The binder covers a surface of the Spiribacter transcriptional activator HlyU where loops run alongside a helical face bearing both charged and nonpolar side chains. The binder is a nanobody, numbered sequentially along its chain, as is the target. All structures and outcomes are computed by a model, and experiments might find different effects on binding.

Target sequence: MIIRFLRSMMGRNGGGNPPAVVAETTYQGYTITATPSEDPGGWRVRGQISTTADGSAQSTTFVRADVYGSQEVAAEMTLAKARRLIDEQGSGLFQSPH

Starting nanobody, the first working design: EVQLVESGGGLVQAGESLRLSCAASGSTSGIYEMGWYRQPPGKQREGVAAIFRDGRTNYAESVKGRFAISKANAKNTVYLQMNSLRPEDTAVYYCKVEVGFRDYWGQGTQVTVSS

This is the structural model for those sequences.
Amino acid sequence: MIIRFLRSMMGRNGGGNPPAVVAETTYQGYTITATPSEDPGGWRVRGQISTTADGSAQSTTFVRADVYGSQEVAAEMTLAKARRLIDEQGSGLFQSPH
Amino acid sequence: EVQLVESGGGLVQAGESLRLSCAASGSTSGIYEMGWYRQPPGKQREGVAAIFRDGRTNYAESVKGRFAISKANAKNTVYLQMNSLRPEDTAVYYCKVEVGFRDYWGQGTQVTVSS
């Protein structure tokens, strides 16, 4: 698996700015982007899972309770947790809250 | 289901130490992560420390160098050693354990640091 850590040109998390994309990967035909958000004590796990299967774009955002002191660790864990979600739910993940 | 039992909280003076413990029981096969969170009076809950299955640790900036997280895998127990305590460390401390894709939380234990 290839994980790319990105320097985002988007604004910082918070306010009216979109969250920075810190890392992304592909997994079983899904694209996972890690967009951890600032939270008390560090960086909260937050990401997006998307696909263009079935000829249309599908996307969902997942947010977890996990907060880590390092933005890079939060991004790494976002990708890891997204992969587990894909393993458990497959395309059904677009029909369930996260 | 997983049950978490926290212990070790209390009242201490600034500069002193405390050690928190959190023992997990029940369906604890496959713990992915254990961690500590705290809620200071009148404030939002915040992350403090995490320990991953591979043993890596992560800390909030405000506690680095003072707090140490560790685990005893055979006992499904996570610890938080809190040194050089400050009044701003006063909070209810919660243990969190991830098993499967689910989070389990302890009842919380009060830590009060007086000046």

## Trial 1: N58P/Y59L

In the binder's CDR2, Asn58 lies against target Tyr68 and hydrogen-bonds to the Gly69 backbone, which binder Tyr59 only grazes. With N58P/Y59L, the design ranks far worse and has no reliable pose. Proline cannot supply the side-chain hydrogen bond, which may contribute.

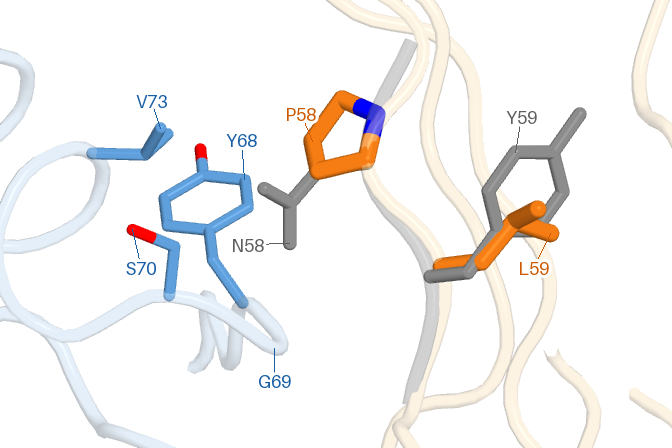
N58P/Y59L overlaid on the earlier pose near Tyr68 and Gly69, with old side chains gray, new ones orange and target residues blue. These views use one predicted model apiece and draw its polar contacts as dashes; a bond that most other predictions lack is treated as absent in the text.

## Trial 2: E33V/K96H

Binder Glu33, in CDR1, packs and hydrogen-bonds with target Tyr68 and forms a salt bridge with Lys81. Binder Lys96, in CDR3, pairs with target Asp66. Predicted affinity decreases sharply, and the binding mode becomes uncertain. Valine is uncharged and histidine mostly so, probably forfeiting both salt bridges.

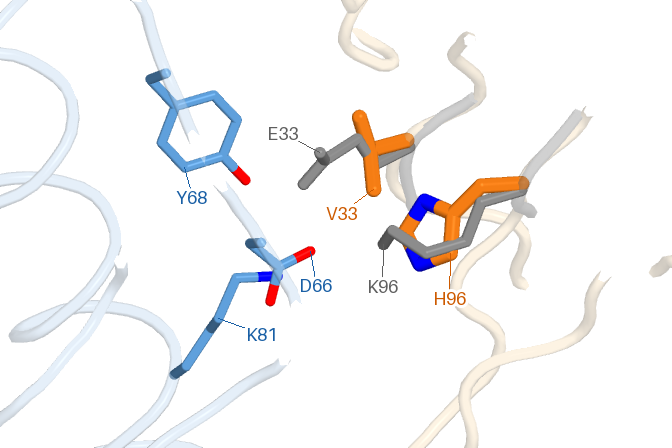
E33V/K96H overlaid on the earlier pose beside target Asp66, Tyr68 and Lys81.

## Trial 3: F52N/N58V

Both edits fall in CDR2, where Phe52 rests on target Tyr68 and Met77, and Asn58 bonds to the target's Gly69 backbone. The variant scores far below the working design and cannot be placed with confidence. Putting a polar group on a nonpolar patch, and a nonpolar one beside exposed backbone, plausibly mismatches both sites.

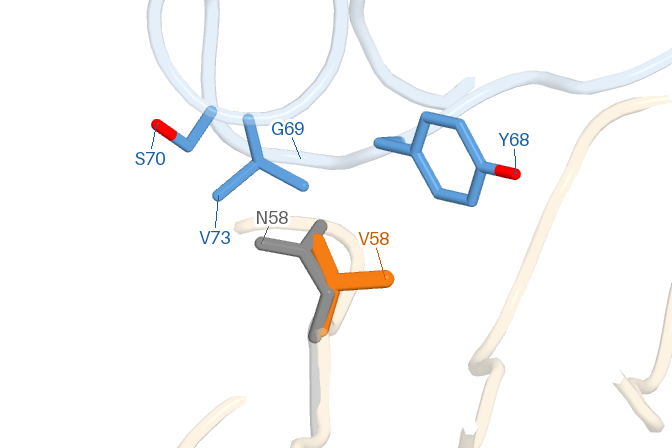
N58V overlaid on the earlier pose near target Tyr68, Gly69 and Val73.

## Trial 4: E33T/F101Q

Binder Glu33 links target Tyr68 and Lys81. In CDR3, Phe101 lies against target Arg64, Lys81 and Leu85, with its backbone hydrogen-bonded to Arg64. The pair ranks far worse, leaving no dependable complex. Threonine lacks the charge and glutamine the hydrophobic bulk, and either loss could matter.

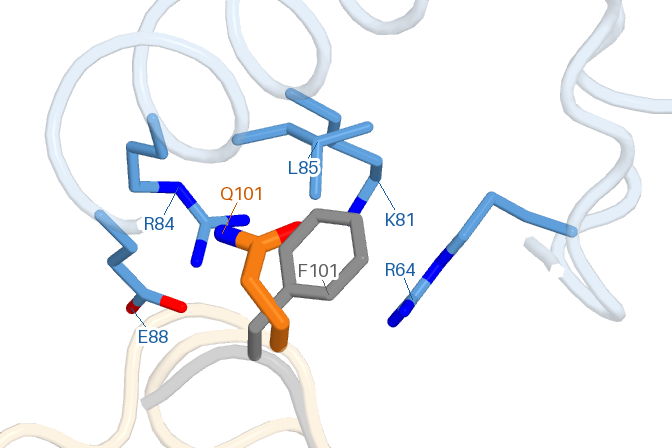
F101Q overlaid on the earlier pose among target Arg64, Lys81 and Leu85.

## Trial 5: R56F/N58S

The binder's CDR2 holds target Glu76 through an Arg56 salt bridge and the Gly69 backbone through Asn58. Here predicted affinity decreases greatly, and no clear pose emerges. Phenylalanine cannot pair with a carboxylate, and serine may be too short to replace asparagine.

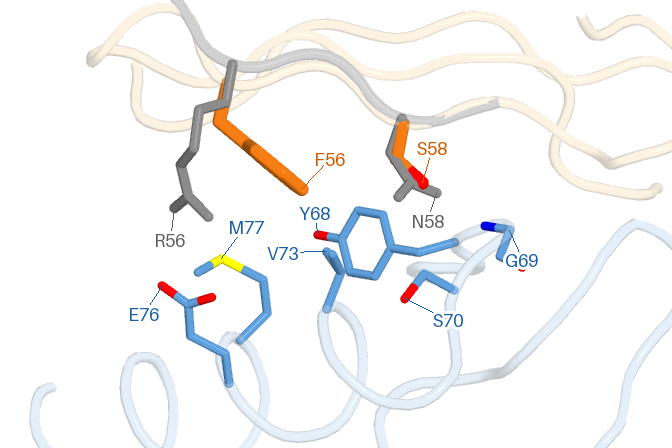
R56F/N58S overlaid on the earlier pose near target Tyr68, Gly69 and Glu76.

## Trial 6: F52R/R56Y

These edits exchange aromatic and basic character between binder Phe52, on target Tyr68 and Met77, and binder Arg56, paired with Glu76. The result scores far below the working design, with uncertain docking. An arginine moved onto the nonpolar patch apparently cannot stand in for the one facing the acid.

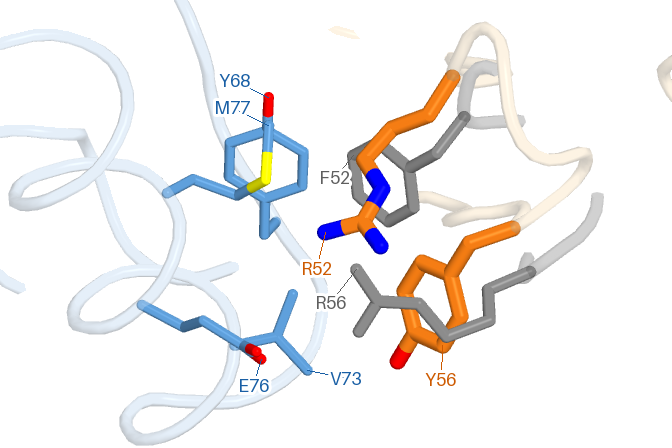
F52R/R56Y with target Tyr68, Val73, Glu76 and Met77.

## Trial 7: N58D/Y59P

Binder Asn58 meets target Tyr68 and the Gly69 backbone, while binder Tyr59 makes only glancing contact. The variant ranks better and becomes the working design. Asp58 keeps both interactions and also reaches target Val73, while Pro59 stays peripheral. A carboxylate may accept the backbone hydrogen bond more effectively, or proline may stiffen this segment; their contributions cannot be separated.

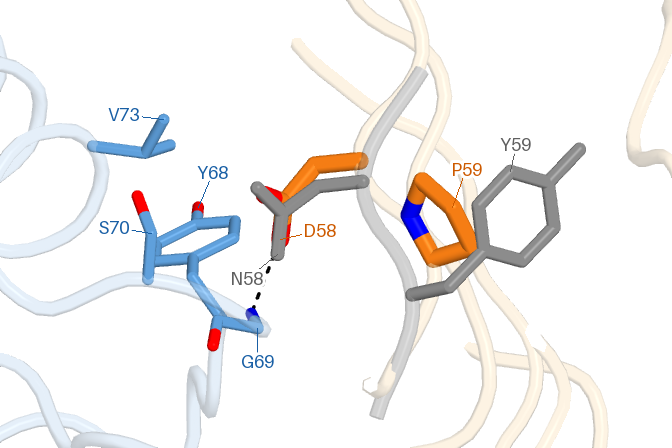
N58D/Y59P beside target Tyr68, Gly69, Ser70 and Val73.

## Trial 8: Y32I/F52W

In CDR1, Tyr32 leans on target Arg84, and binder Phe52 now spans target Tyr68, Val73 and Met77. Predicted affinity decreases steeply, without a trustworthy pose. Tryptophan may overfill its site, while isoleucine offers the arginine no aromatic face.

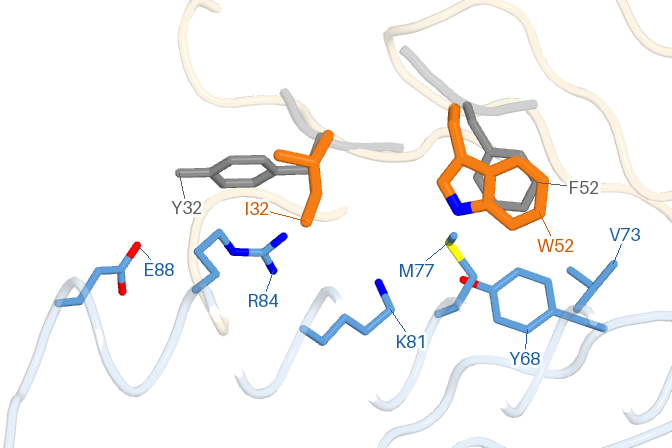
Y32I/F52W overlaid on the earlier pose near target Tyr68, Met77 and Arg84.

## Trial 9: R56Y/F101W

Binder Arg56 pairs with target Glu76, and binder Phe101 sits among Arg64, Lys81 and Leu85. This combination ranks far worse. Tyr56 finds no stable partner, although Trp101 extends its contacts to target Phe62, Glu88 and His98. Elsewhere, binder Glu46 and Gly47 release target Pro40, and binder Ala50 leaves Tyr68. The larger ring may shift the nanobody, compounding the lost salt bridge.

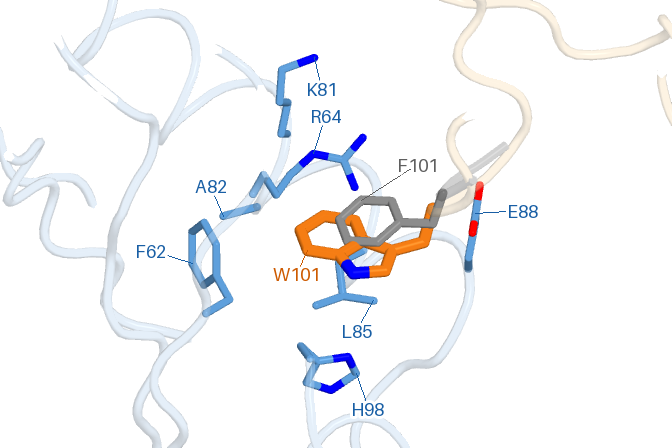
F101W with target Phe62, Arg64, Lys81, Leu85, Glu88 and His98.

## Trial 10: Y32V/D103E

Binder Tyr32 contacts target Arg84, while Asp103, in CDR3, forms a salt bridge with target Arg64 close to the like-charged Asp66. The variant scores below the working design. Val32 still touches Arg84, and the binder's Phe101 backbone gains a hydrogen bond to target Glu88. Glu103, however, loses the salt bridge while remaining near Asp66, so it probably keeps the repulsion without the compensation.

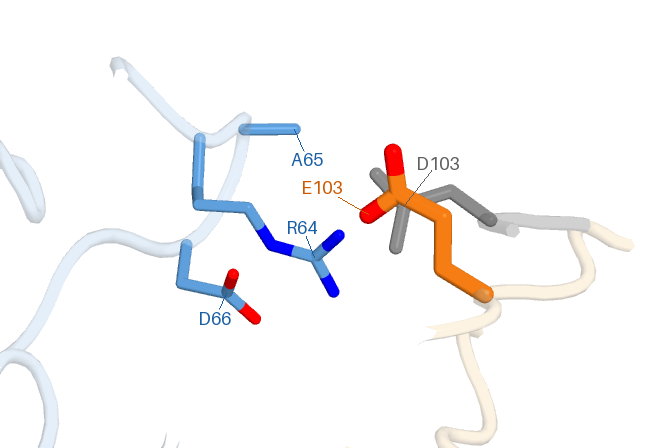
D103E beside target Arg64, Ala65 and Asp66.

## Trial 11: D58L/R102K

Binder Asp58 touches target Tyr68 and Val73 and bonds to the Gly69 backbone; Arg102, in CDR3, only brushes target Arg64. A large decrease in predicted affinity follows, and the pose is unresolved. Leucine's inability to hydrogen-bond seems a likelier cause than the conservative edit at the margin.

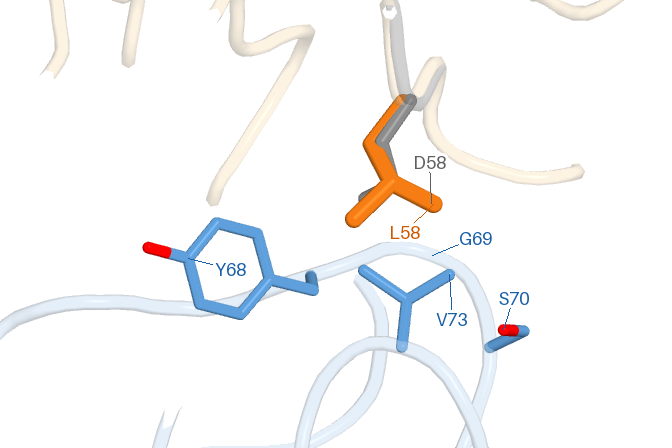
D58L overlaid on the earlier pose near target Tyr68, Gly69 and Val73.

## Trial 12: R56S/E98V

Binder Arg56 pairs with target Glu76, and Glu98, in CDR3, forms salt bridges with target Arg64, Lys81 and Arg84. The design ranks far worse and gives no credible complex. Any relief from Glu98's proximity to target Asp66 is presumably outweighed by the lost charge pairs.

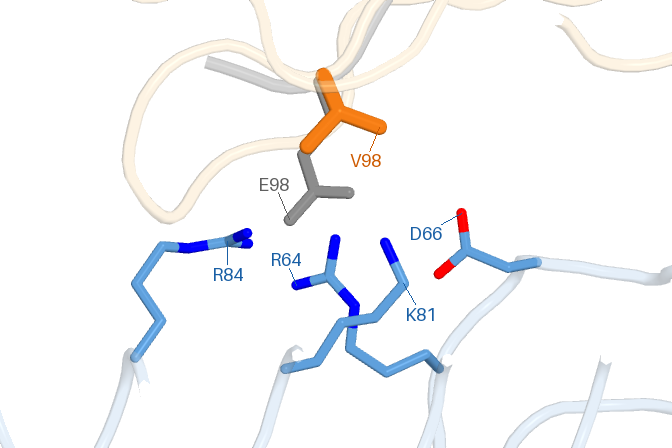
E98V overlaid on the earlier pose among target Arg64, Asp66, Lys81 and Arg84.

## Trial 13: Y32L/E33K

These CDR1 neighbors face the target's helical surface, Tyr32 meeting Arg84 and Glu33 pairing with Lys81 near Asp66. The variant scores far below the working design, its placement uncertain. Lys33 might complement target Asp66, but it would likely repel Lys81, and Leu32 removes the ring beside Arg84.

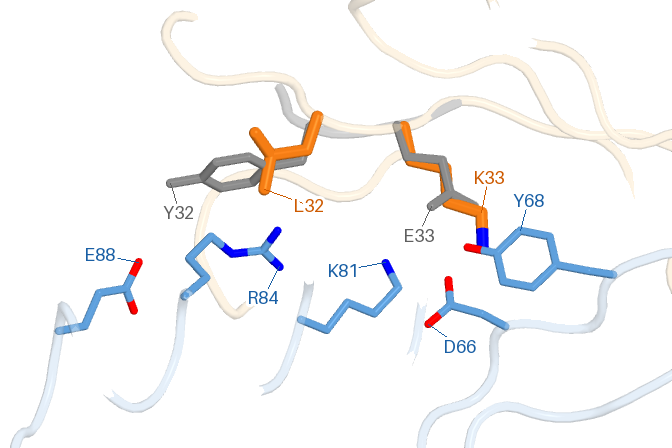
Y32L/E33K overlaid on the earlier pose near target Asp66, Lys81 and Arg84.

## Trial 14: E33D/D58I

Binder Glu33 and Asp58 both contact target Tyr68, the former also reaching Lys81 and the latter the Gly69 backbone. Predicted affinity decreases markedly, and the model settles on no pose. Aspartate keeps the charge at 33 but may fall short of its partners; isoleucine's lack of a polar group could equally explain the result.

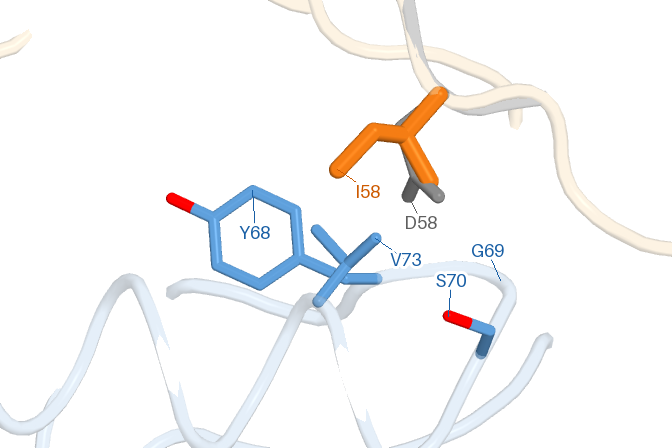
D58I overlaid on the earlier pose near target Tyr68, Gly69 and Val73.

## Trial 15: E33R/F52H

Binder Glu33 pairs with target Lys81, and binder Phe52 covers Tyr68, Val73 and Met77. The edited nanobody ranks far worse, with no reliable orientation. Arginine probably repels Lys81, and histidine, though aromatic, may be too polar for the patch.

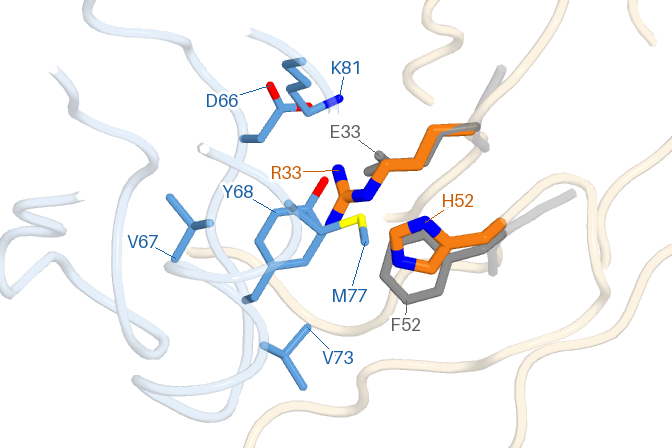
E33R/F52H overlaid on the earlier pose near target Tyr68, Met77 and Lys81.

## Trial 16: Y32W/F52L

Binder Tyr32 rests against target Arg84, and binder Phe52 against Tyr68, Val73 and Met77. Predicted affinity increases, and both edits enter the working design. Trp32 and Leu52 keep the same partners, while binder Asp54 comes near the like-charged target Glu76, so the contacts do not explain the gain. They do suggest that position 52 can do without a ring if it stays hydrophobic.

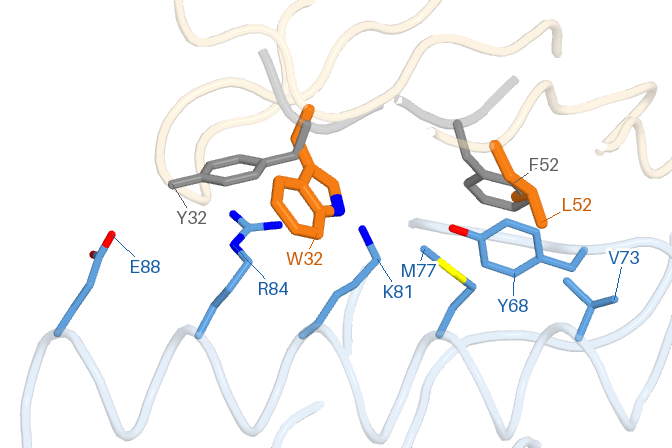
Y32W/F52L with target Tyr68, Val73, Met77 and Arg84.

## Trial 17: D58N/D103G

Binder Asp58 now hydrogen-bonds to the backbone of both target Gly69 and Ser70, and binder Asp103 pairs with Arg64. The variant scores far below the working design and lacks a dependable pose. Because asparagine at 58 supported the starting complex, suspicion falls more on Gly103, which removes a salt bridge and may loosen CDR3.

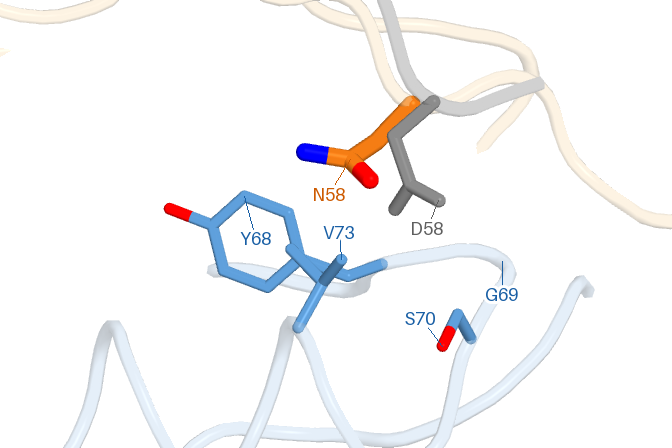
D58N overlaid on the earlier pose near target Tyr68, Gly69 and Ser70.

## Trial 18: W32Y/F101L

Binder Trp32 lies on target Arg84. Binder Phe101 retains its backbone hydrogen bond to target Arg64, but now packs only against Leu85. The variant ranks better and is carried forward. The restored Tyr32 contacts target Lys81 and Arg84, Leu101 keeps the backbone bond while touching Lys81, Arg84 and Leu85, and binder Glu98 gains packing with Lys81. The smaller side chains may together settle more closely against the helix.

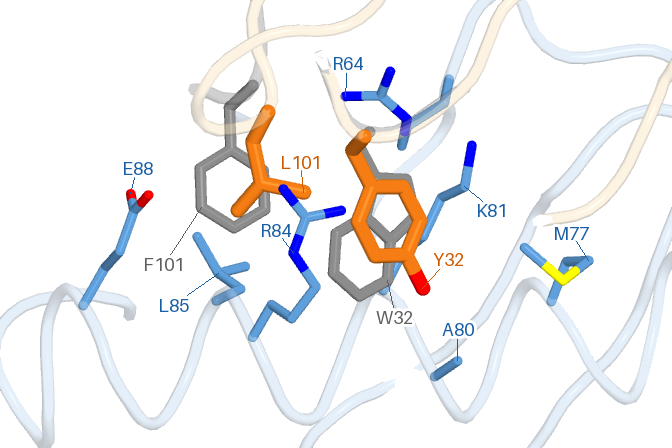
W32Y/F101L with target Arg64, Lys81, Arg84 and Leu85.

## The final design

The best design overall comes from trial 18 and carries F52L/N58D/Y59P/F101L. It ranks far better than the starting nanobody, and its interface is predicted with confidence.

Final sequence: EVQLVESGGGLVQAGESLRLSCAASGSTSGIYEMGWYRQPPGKQREGVAAILRDGRTDPAESVKGRFAISKANAKNTVYLQMNSLRPEDTAVYYCKVEVGLRDYWGQGTQVTVSS

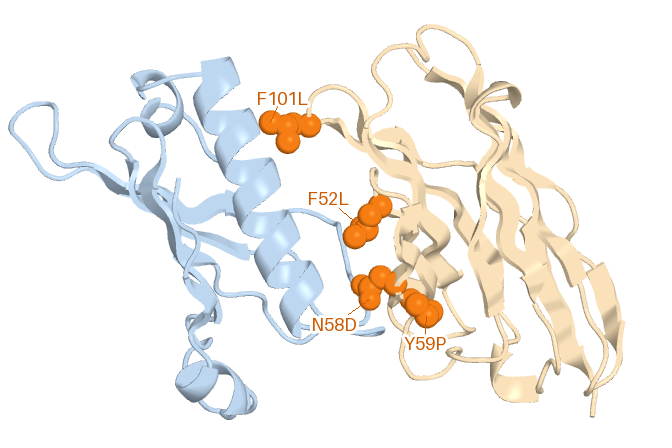
The final complex, with the target pale blue, the binder pale orange and side chains that differ from the start as orange spheres.

## What this target favors

Every trial combines edits, so preferences at single positions remain inferences. The predictions favor matched charges: binder Glu33, Glu98 and Asp103 against the target's basic group of Arg64, Lys81 and Arg84, binder Lys96 against Asp66, and binder Arg56 against Glu76. Every variant altering one of these binder residues ranks worse, even when the charge is conserved, so reach may matter as well as sign.

They also favor moderately sized hydrophobic side chains, with leucine at binder position 52 on target Tyr68, Val73 and Met77, and at 101 against Lys81, Arg84 and Leu85. Position 32 does best with an aromatic ring beside target Arg84. Position 58 suits a short hydrogen-bond acceptor for the target's Gly69 and Ser70 backbone, preferably aspartate, accompanied here by Pro59. The unedited framework adds support, with binder Tyr37 on target Val67, and Gln44, Glu46, Gly47 and Ala60 along the target's Pro40–Gly41 loop.

The predictions argue against breaking the salt bridges, placing tryptophan or polar residues at 52 or 101, and using aliphatic side chains at 32 or 58.